Antibody recognition of a clostridial Xre regulator

A helical tyrosine, flanked by a leucine and an asparagine, marks this site on the HTH-type transcriptional regulator Xre from Clostridia. The binder is an antibody Fv. All structures and outcomes here are model predictions, untested by experiment.

Target sequence: MVDFGNTLKTLRLYNKMTQAQLAQKLGLTKSVISAYENGLRLPSYDILIHIAKIFKVTTDYLLNVETPNNIDLSGLSAAEKEALLKLIQAMKQKRLCNSEEHY

Starting Fv, our first lead: VH: QVQLVQSGAEVKKPGASVKVSCKASGYNFNESIFVWVRQAPGQGLEWMGDLSVKFNKVFYSENFKGRVTMTRDTSTSTVYMELSSLRSEDTAVYYCARQNLSIEAIDHWGQGTLVTVSS VL: DIQMTQSPSSLSASVGDRVTITCQASQDIDDYLSWYQQKPGKAPKLLIYYADSLADGVPSRFSGSGSGQDYTLTISSLQPEDFATYYCLQNYSTQWTFGQGTKLEIK

A model of the two together, with the target as the first chain:
Amino acid sequence: MVDFGNTLKTLRLYNKMTQAQLAQKLGLTKSVISAYENGLRLPSYDILIHIAKIFKVTTDYLLNVETPNNIDLSGLSAAEKEALLKLIQAMKQKRLCNSEEHY
Amino acid sequence: QVQLVQSGAEVKKPGASVKVSCKASGYNFNESIFVWVRQAPGQGLEWMGDLSVKFNKVFYSENFKGRVTMTRDTSTSTVYMELSSLRSEDTAVYYCARQNLSIEAIDHWGQGTLVTVSS
Amino acid sequence: DIQMTQSPSSLSASVGDRVTITCQASQDIDDYLSWYQQKPGKAPKLLIYYADSLADGVPSRFSGSGSGQDYTLTISSLQPEDFATYYCLQNYSTQWTFGQGTKLEIK
Repeated sequence: MVDFGNTLKTLRLYNKMTQAQLAQKLGLTKSVISAYENGLRLPSYDILIHIAKIFKVTTDYLLNVETPNNIDLSGLSAAEKEALLKLIQAMKQKRLCNSEEHY
Repeated sequence: QVQLVQSGAEVKKPGASVKVSCKASGYNFNESIFVWVRQAPGQGLEWMGDLSVKFNKVFYSENFKGRVTMTRDTSTSTVYMELSSLRSEDTAVYYCARQNLSIEAIDHWGQGTLVTVSS
Repeated sequence: DIQMTQSPSSLSASVGDRVTITCQASQDIDDYLSWYQQKPGKAPKLLIYYADSLADGVPSRFSGSGSGQDYTLTISSLQPEDFATYYCLQNYSTQWTFGQGTKLEIK
């Protein structure tokens, strides 16, 4: 089950926004933000995208549907990063040739 | 059990810097917001700033913005506040604290760190 | 910055008294106000959040009220352990501001 309300509240607090301030940025009322955060209402697709832009996160993050698939490359040299990215691209190309059309 | 344990008291000369540590345990460090508050002897509480760990996002009091730096180390569950160009007026107890996200208020405080600035 | 003015600056009272401390914000803070108690040599303790919500483990003799710019902390029947300094805090803006404090002393 998606826990959008808790994720929204946490992002709002990380940015030190009140519910009224977030409502103003989204063109909504404070009571609508409260309803989202308490799990009483879900946002429309357009509002979900707008929230993702405000907080600079993905819609997958907001919906809690993403398992982490990002690789932390901190601590690697530029040469090491480039080699790893080339390996990832080669692996993706092998899968596309074996199973699916390019898109 | 939530705990915030701060580094020990320090004596500094004017013009030096101090870095106070605050080790957190008993809750999810990565999801936390830490708040720094100071109190000069016989005076009230003064907000210095706060840090969200997950995005490393800081907000500084405009009274301190040029002299204060807040950082974190996720590997040790520790947050830091560094105050530079110390003056005698910076003699105070420095508290780290946590904002509880459910209630949107500070609900837990460290024991405080006395910093004395004297010649 | 939002200024927070507490009244009175100090207060003497007896055990069993009803005590009222006020906090005035320089602008509407939409109930983004909390109250803290501090005893000498100790860290502050949360009493009230969201203007009127009692924090966990806080005795019911403490209550908060108010809205907009004007907020009140009330202790309905003062106990010996309630002699302390009380602070309000606004978290409406990104610049948080404490009130200057109210020292509550035993008469």

Numbering is sequential along each chain. Antibody residues are labelled heavy-chain or light-chain; all others belong to the target.

1. Heavy-chain Asn30→Ala removes a CDR-H1 side chain that grazes Tyr14, while heavy-chain Ser102→Lys alters a CDR-H3 residue whose backbone hydrogen-bonds to Lys9. The model suggests that the pair raises affinity, and it becomes the current lead. The alanine makes no lasting contact and the lysine keeps the backbone bond, so the contacts leave the gain unexplained.

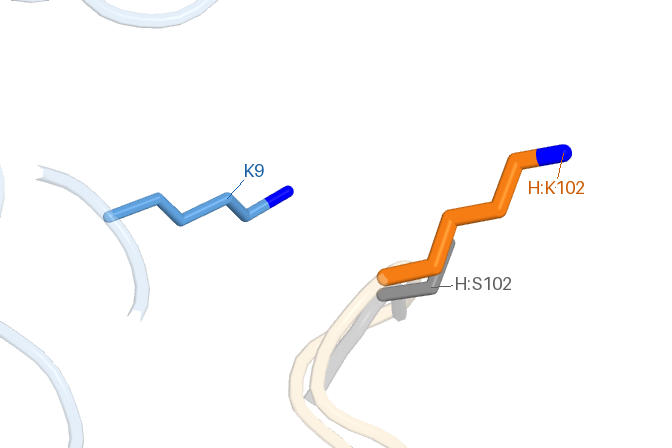
Heavy-chain Ser102→Lys beside Lys9, with the old side chain gray, the new one orange and target residues blue. Each close-up shows one of several predicted models, with close polar atoms joined by dashes; some don't hold up in repeat predictions, and the text doesn't count them.

2. Heavy-chain Glu104→Asp shortens a residue that touches Leu13 and forms salt bridges with Lys9 and Arg12. Light-chain Tyr92→Phe removes the hydroxyl from a ring resting on Thr18. The predicted change in binding is a large decrease. No reliable pose emerges; aspartate may be too short to bridge both basic residues, though the mutations are not separated.

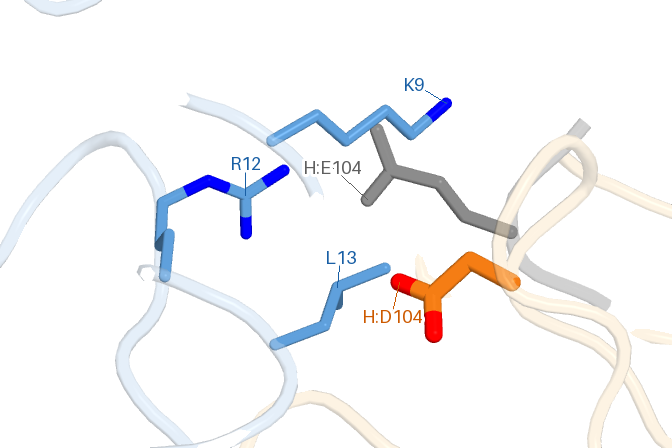
Heavy-chain Glu104→Asp with Lys9, Arg12 and Leu13.

3. Heavy-chain Leu101→Tyr enlarges a contact with Leu13, and light-chain Tyr50→Trp replaces a CDR-L2 hydrogen bond partner of Lys30. In terms of predicted binding, this is a long step backward. The new tyrosine lies against Lys9 and Thr10, bonding to the former through its backbone, while the tryptophan merely brushes Lys9. Losing both original contacts probably outweighs these additions.

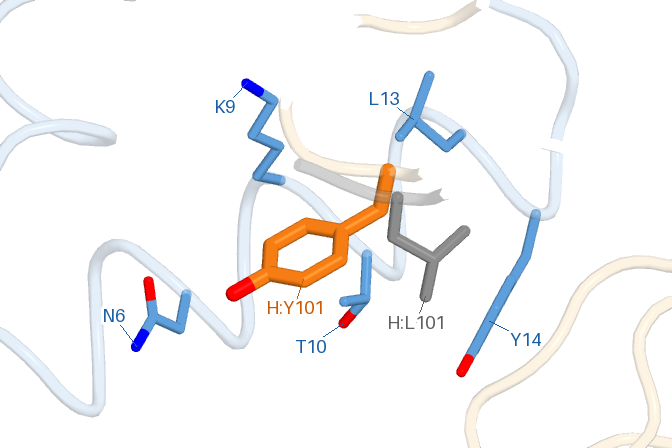
Heavy-chain Leu101→Tyr among Lys9, Thr10 and Leu13.

4. Heavy-chain Phe59→Tyr adds a hydroxyl to a CDR-H2 ring lying over Asn15 and Lys16. Heavy-chain Lys102→Phe changes the residue backbone-bonded to Lys9. For this binder, the pair is expected to hinder binding severely. Their contacts survive, and the tyrosine even adds a hydrogen bond to the Asn15 backbone, so nothing in the contacts accounts for the loss.

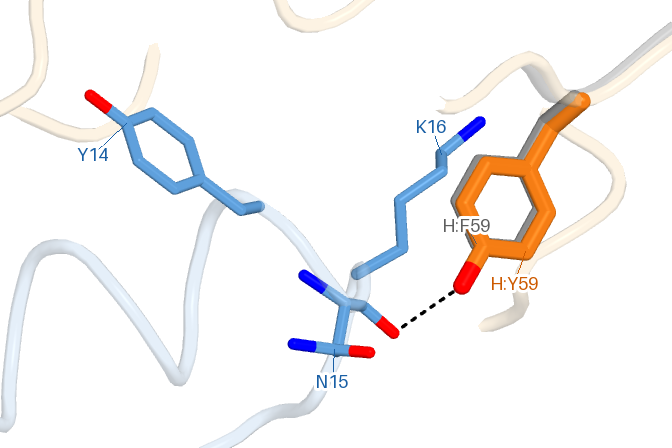
Heavy-chain Phe59→Tyr beside Asn15 and Lys16.

5. Heavy-chain Glu31→Lys reverses the charge of a residue hydrogen-bonded to Tyr14. In CDR-L3, light-chain Tyr92→Ile and Trp96→Asn remove rings contacting Thr18 and Lys16, respectively. Predicted binding worsens sharply. The model cannot place the antibody with confidence; removing two neighbouring aromatics together may be too much, but no single mutation can be blamed.

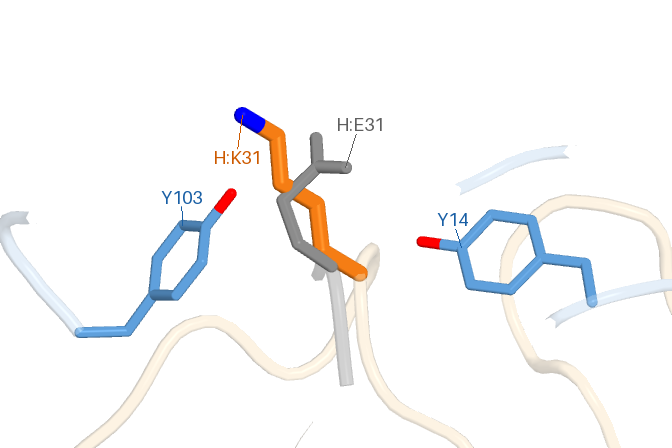
Heavy-chain Glu31→Lys with target Tyr14 and Tyr103.

6. Heavy-chain Ser52→Tyr puts a large ring where a small residue meets Tyr14, and heavy-chain Asn56→Thr changes a position without stable contacts. The model suggests much lower affinity. The ring reaches Leu13 and Tyr14, and new contacts appear elsewhere, but heavy-chain Glu31 loses its bonds to Tyr14 and heavy-chain Ile33 leaves Leu13. The extra bulk probably forces the interface to shift.

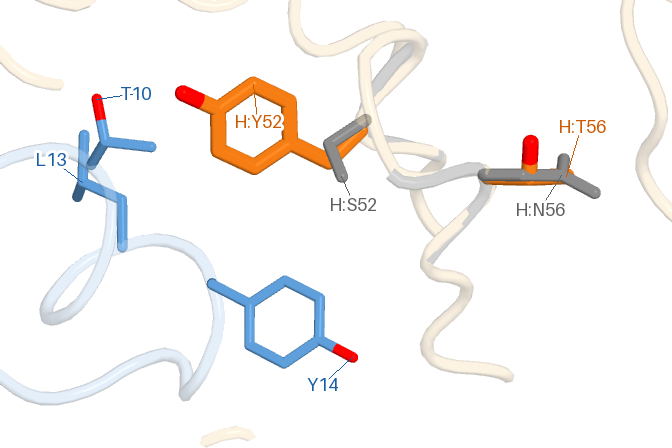
Heavy-chain Ser52→Tyr and Asn56→Thr near Leu13 and Tyr14, with the old binder laid onto the new pose.

7. Light-chain Tyr92→Phe, at the Thr18 contact, now accompanies light-chain Thr94→Leu, whose backbone bonds to Lys16. The computed change in binding is a decrease. Both interactions persist and the leucine adds packing against Lys16, leaving the cause unclear. Since this phenylalanine permits a defined pose, the aspartate becomes the likelier problem in design 2.

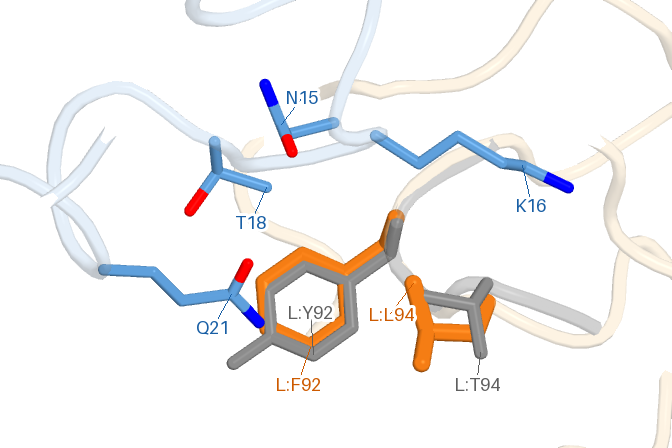
Light-chain Thr94→Leu and Tyr92→Phe beside Lys16 and Thr18.

8. Heavy-chain Ala30→Thr changes a residue with no steady contact, and heavy-chain Ser52→Ala removes a hydroxyl beside Tyr14. In terms of modelled binding, this improves on the current lead, and both are carried forward. The threonine skims Tyr14 while the alanine stays against it. A small nonpolar group plausibly suits that ring, although either mutation could supply the gain.

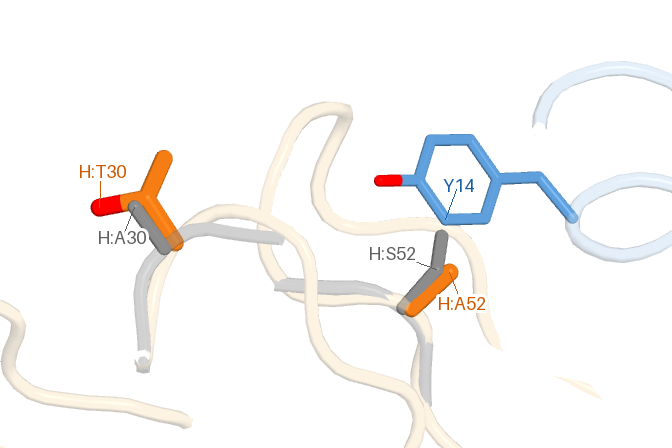
Heavy-chain Ser52→Ala and Ala30→Thr around Tyr14.

9. Heavy-chain Glu31→Lys again replaces a hydrogen bond partner of Tyr14, now with heavy-chain Asp107→Ala, which has no regular target contact. The pair is predicted to be roughly binding-neutral and is not kept. The lysine retains the backbone bond to Tyr14 and touches Thr10, perhaps offsetting the lost side-chain bond and the loss of packing between heavy-chain Lys54 and Tyr61.

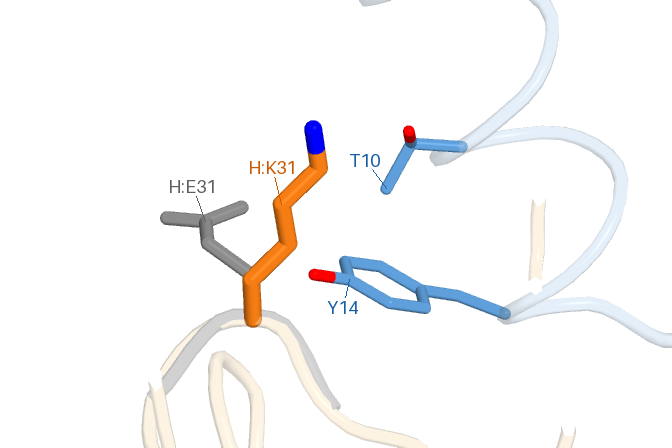
Heavy-chain Glu31→Lys beside Thr10 and Tyr14.

10. Heavy-chain Glu31→Lys, at the Tyr14 contact, joins heavy-chain Lys54→Glu, which lies against Tyr14 and Tyr61, and heavy-chain Tyr27→His, which lacks a stable contact. Predicted binding improves, and all three enter the current lead. The glutamate packs against and hydrogen-bonds to both tyrosines, the lysine bonds to Tyr61, and the histidine stays unengaged. A carboxylate suits phenolic hydroxyls, making the glutamate a likely but unproven contributor.

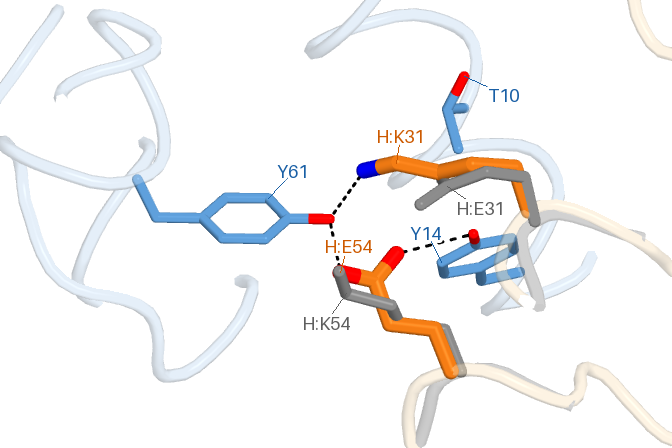
Heavy-chain Lys54→Glu and Glu31→Lys with Tyr14 and Tyr61.

11. Heavy-chain Asp50→Asn neutralizes the salt-bridge partner of Lys16. Light-chain Tyr32→Leu removes a CDR-L1 ring that covers Thr18 and hydrogen-bonds to the Gln19 backbone. The model suggests that affinity falls steeply. It finds no dependable pose, perhaps because two polar anchors disappear at once.

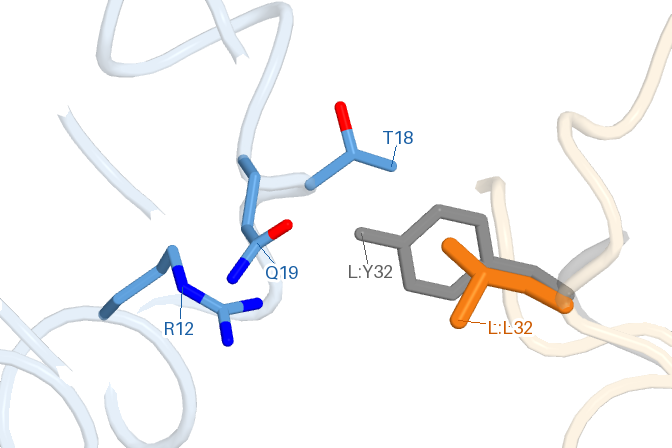
Light-chain Tyr32→Leu near Thr18 and Gln19, with the variant laid onto the earlier design's pose.

12. Heavy-chain Glu54→Asp shortens the link to both tyrosines, heavy-chain Phe55→Arg replaces a ring touching Tyr14, Val57 and Tyr61, and light-chain Ser93→Asp changes a marginal Lys16 contact. Computed binding decreases. The heavy-chain aspartate keeps both hydrogen bonds, the arginine bonds to the Lys56 backbone, and the light-chain aspartate remains marginal. Both heavy-chain residues still meet Tyr14, but their lost packing against Val57 and Tyr61 is the likely cost.

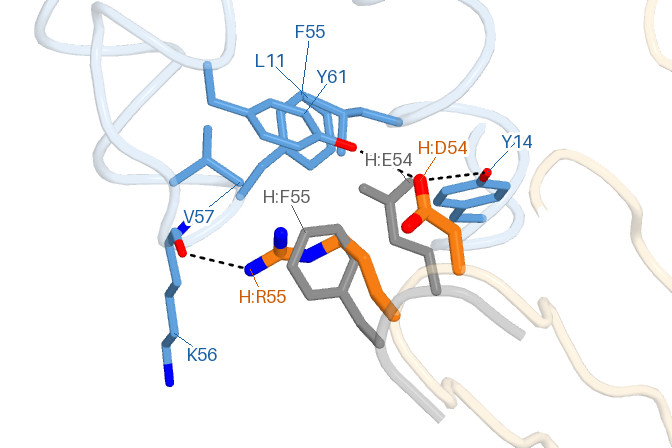
Heavy-chain Phe55→Arg and Glu54→Asp with Tyr14, Lys56, Val57 and Tyr61.

13. Light-chain Tyr92→His and Trp96→Glu replace the rings against Thr18 and Lys16. In terms of predicted binding, this is neither a clear gain nor a loss, and the current lead stands. Histidine maintains the Thr18 contact, while glutamate keeps touching Lys16 and adds a salt bridge, which may compensate for its smaller surface.

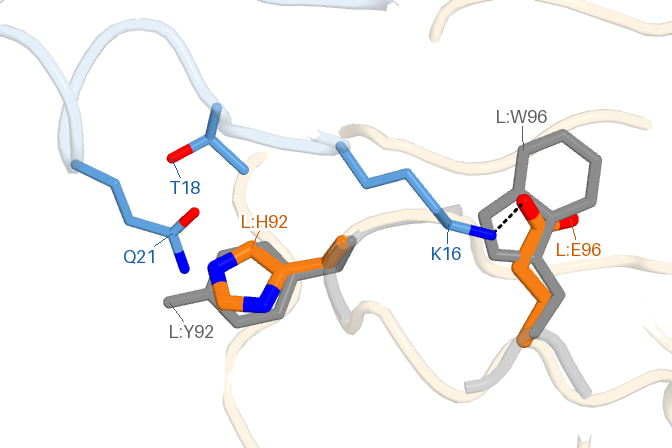
Light-chain Tyr92→His and Trp96→Glu beside Lys16 and Thr18.

14. Light-chain Trp96→Ser shrinks a Lys16 contact, alongside heavy-chain Thr30→Asn, at the fringe of Tyr14, and heavy-chain Ile103→Leu, which has no steady contact. The combination is expected to be about binding-neutral and is set aside. The heavy-chain positions remain peripheral. The serine hydrogen-bonds to Lys16 and light-chain Thr94 now leans on that lysine, apparently making up for the missing ring.

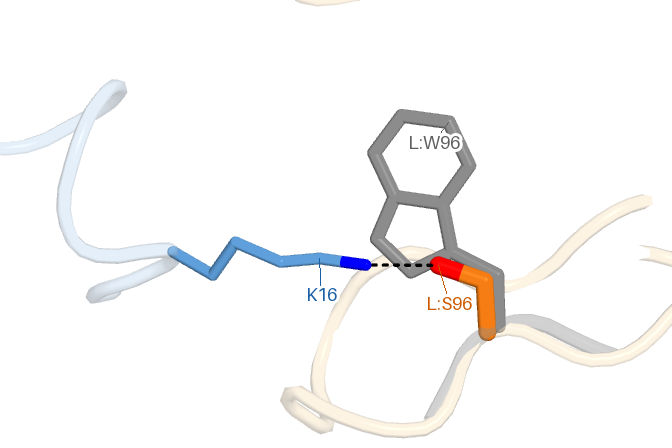
Light-chain Trp96→Ser beside Lys16.

15. Heavy-chain Glu54→Lys restores the original residue at the link to Tyr14 and Tyr61, while heavy-chain Leu101→Phe enlarges a contact with Thr10 and Leu13. Modelled binding worsens greatly. The phenylalanine keeps both neighbours, but the lysine only rests against Tyr14. Despite new contacts elsewhere, losing both tyrosine hydrogen bonds probably matters, and the added ring may contribute too.

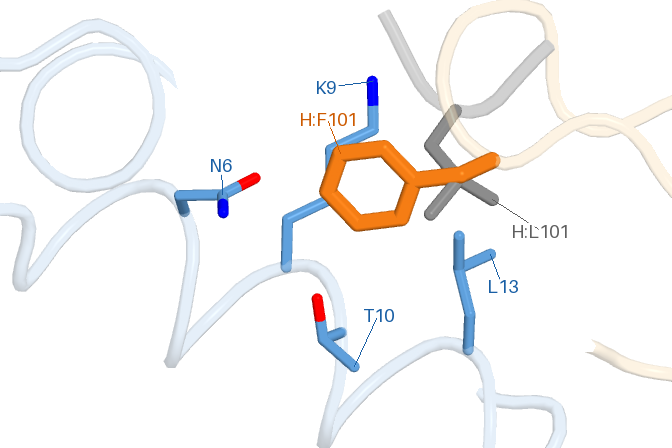
Heavy-chain Leu101→Phe with Thr10 and Leu13.

16. Heavy-chain Phe59→Leu removes the ring over Asn15 and Lys16, and heavy-chain Leu101→Tyr alters the contact with Thr10 and Leu13. The model suggests far lower affinity. The new leucine touches only Lys16, and the tyrosine abandons both neighbours for Asn6. As in design 3, tyrosine seems to fit poorly beside Leu13.

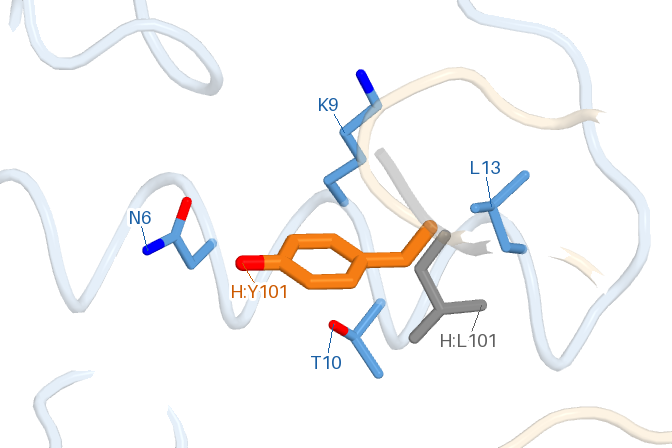
Heavy-chain Leu101→Tyr with Asn6, Thr10 and Leu13.

Design 10 is the best overall, with a confidently modelled interface and much stronger predicted binding than the start. It carries heavy-chain Tyr27→His, Asn30→Thr, Glu31→Lys, Ser52→Ala, Lys54→Glu and Ser102→Lys, with the light chain unchanged.

Final sequence: VH: QVQLVQSGAEVKKPGASVKVSCKASGHNFTKSIFVWVRQAPGQGLEWMGDLAVEFNKVFYSENFKGRVTMTRDTSTSTVYMELSSLRSEDTAVYYCARQNLKIEAIDHWGQGTLVTVSS VL: DIQMTQSPSSLSASVGDRVTITCQASQDIDDYLSWYQQKPGKAPKLLIYYADSLADGVPSRFSGSGSGQDYTLTISSLQPEDFATYYCLQNYSTQWTFGQGTKLEIK

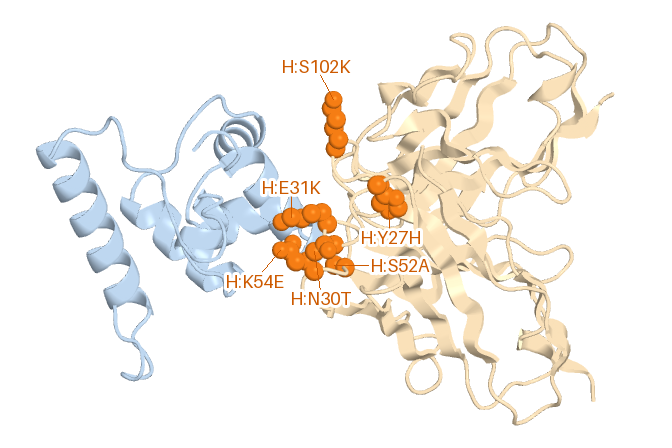
The final complex, with the target pale blue, the binder pale orange and side chains differing from the start as orange spheres.

Although mutations always come in groups, the predictions favor a consistent pattern. Around Tyr14 and Tyr61, they prefer a small residue at heavy-chain 52, glutamate at heavy-chain 54 and phenylalanine at heavy-chain 55. Leu13 suits the aliphatic heavy-chain Ile33 and Leu101, while Lys9 and Arg12 suit the full reach of heavy-chain Glu104. At Lys16, the favored arrangement keeps the charge of heavy-chain Asp50 and the ring of heavy-chain Phe59, with light-chain Tyr32 holding Thr18 and Gln19. Light-chain 96 can accept polar residues that engage Lys16.

The predictions argue against bulk at heavy-chain 52, aromatics at heavy-chain 101, and shortening or neutralizing the acidic anchors. Extra contacts alone are a poor guide, since several designs gain them and still lose predicted affinity.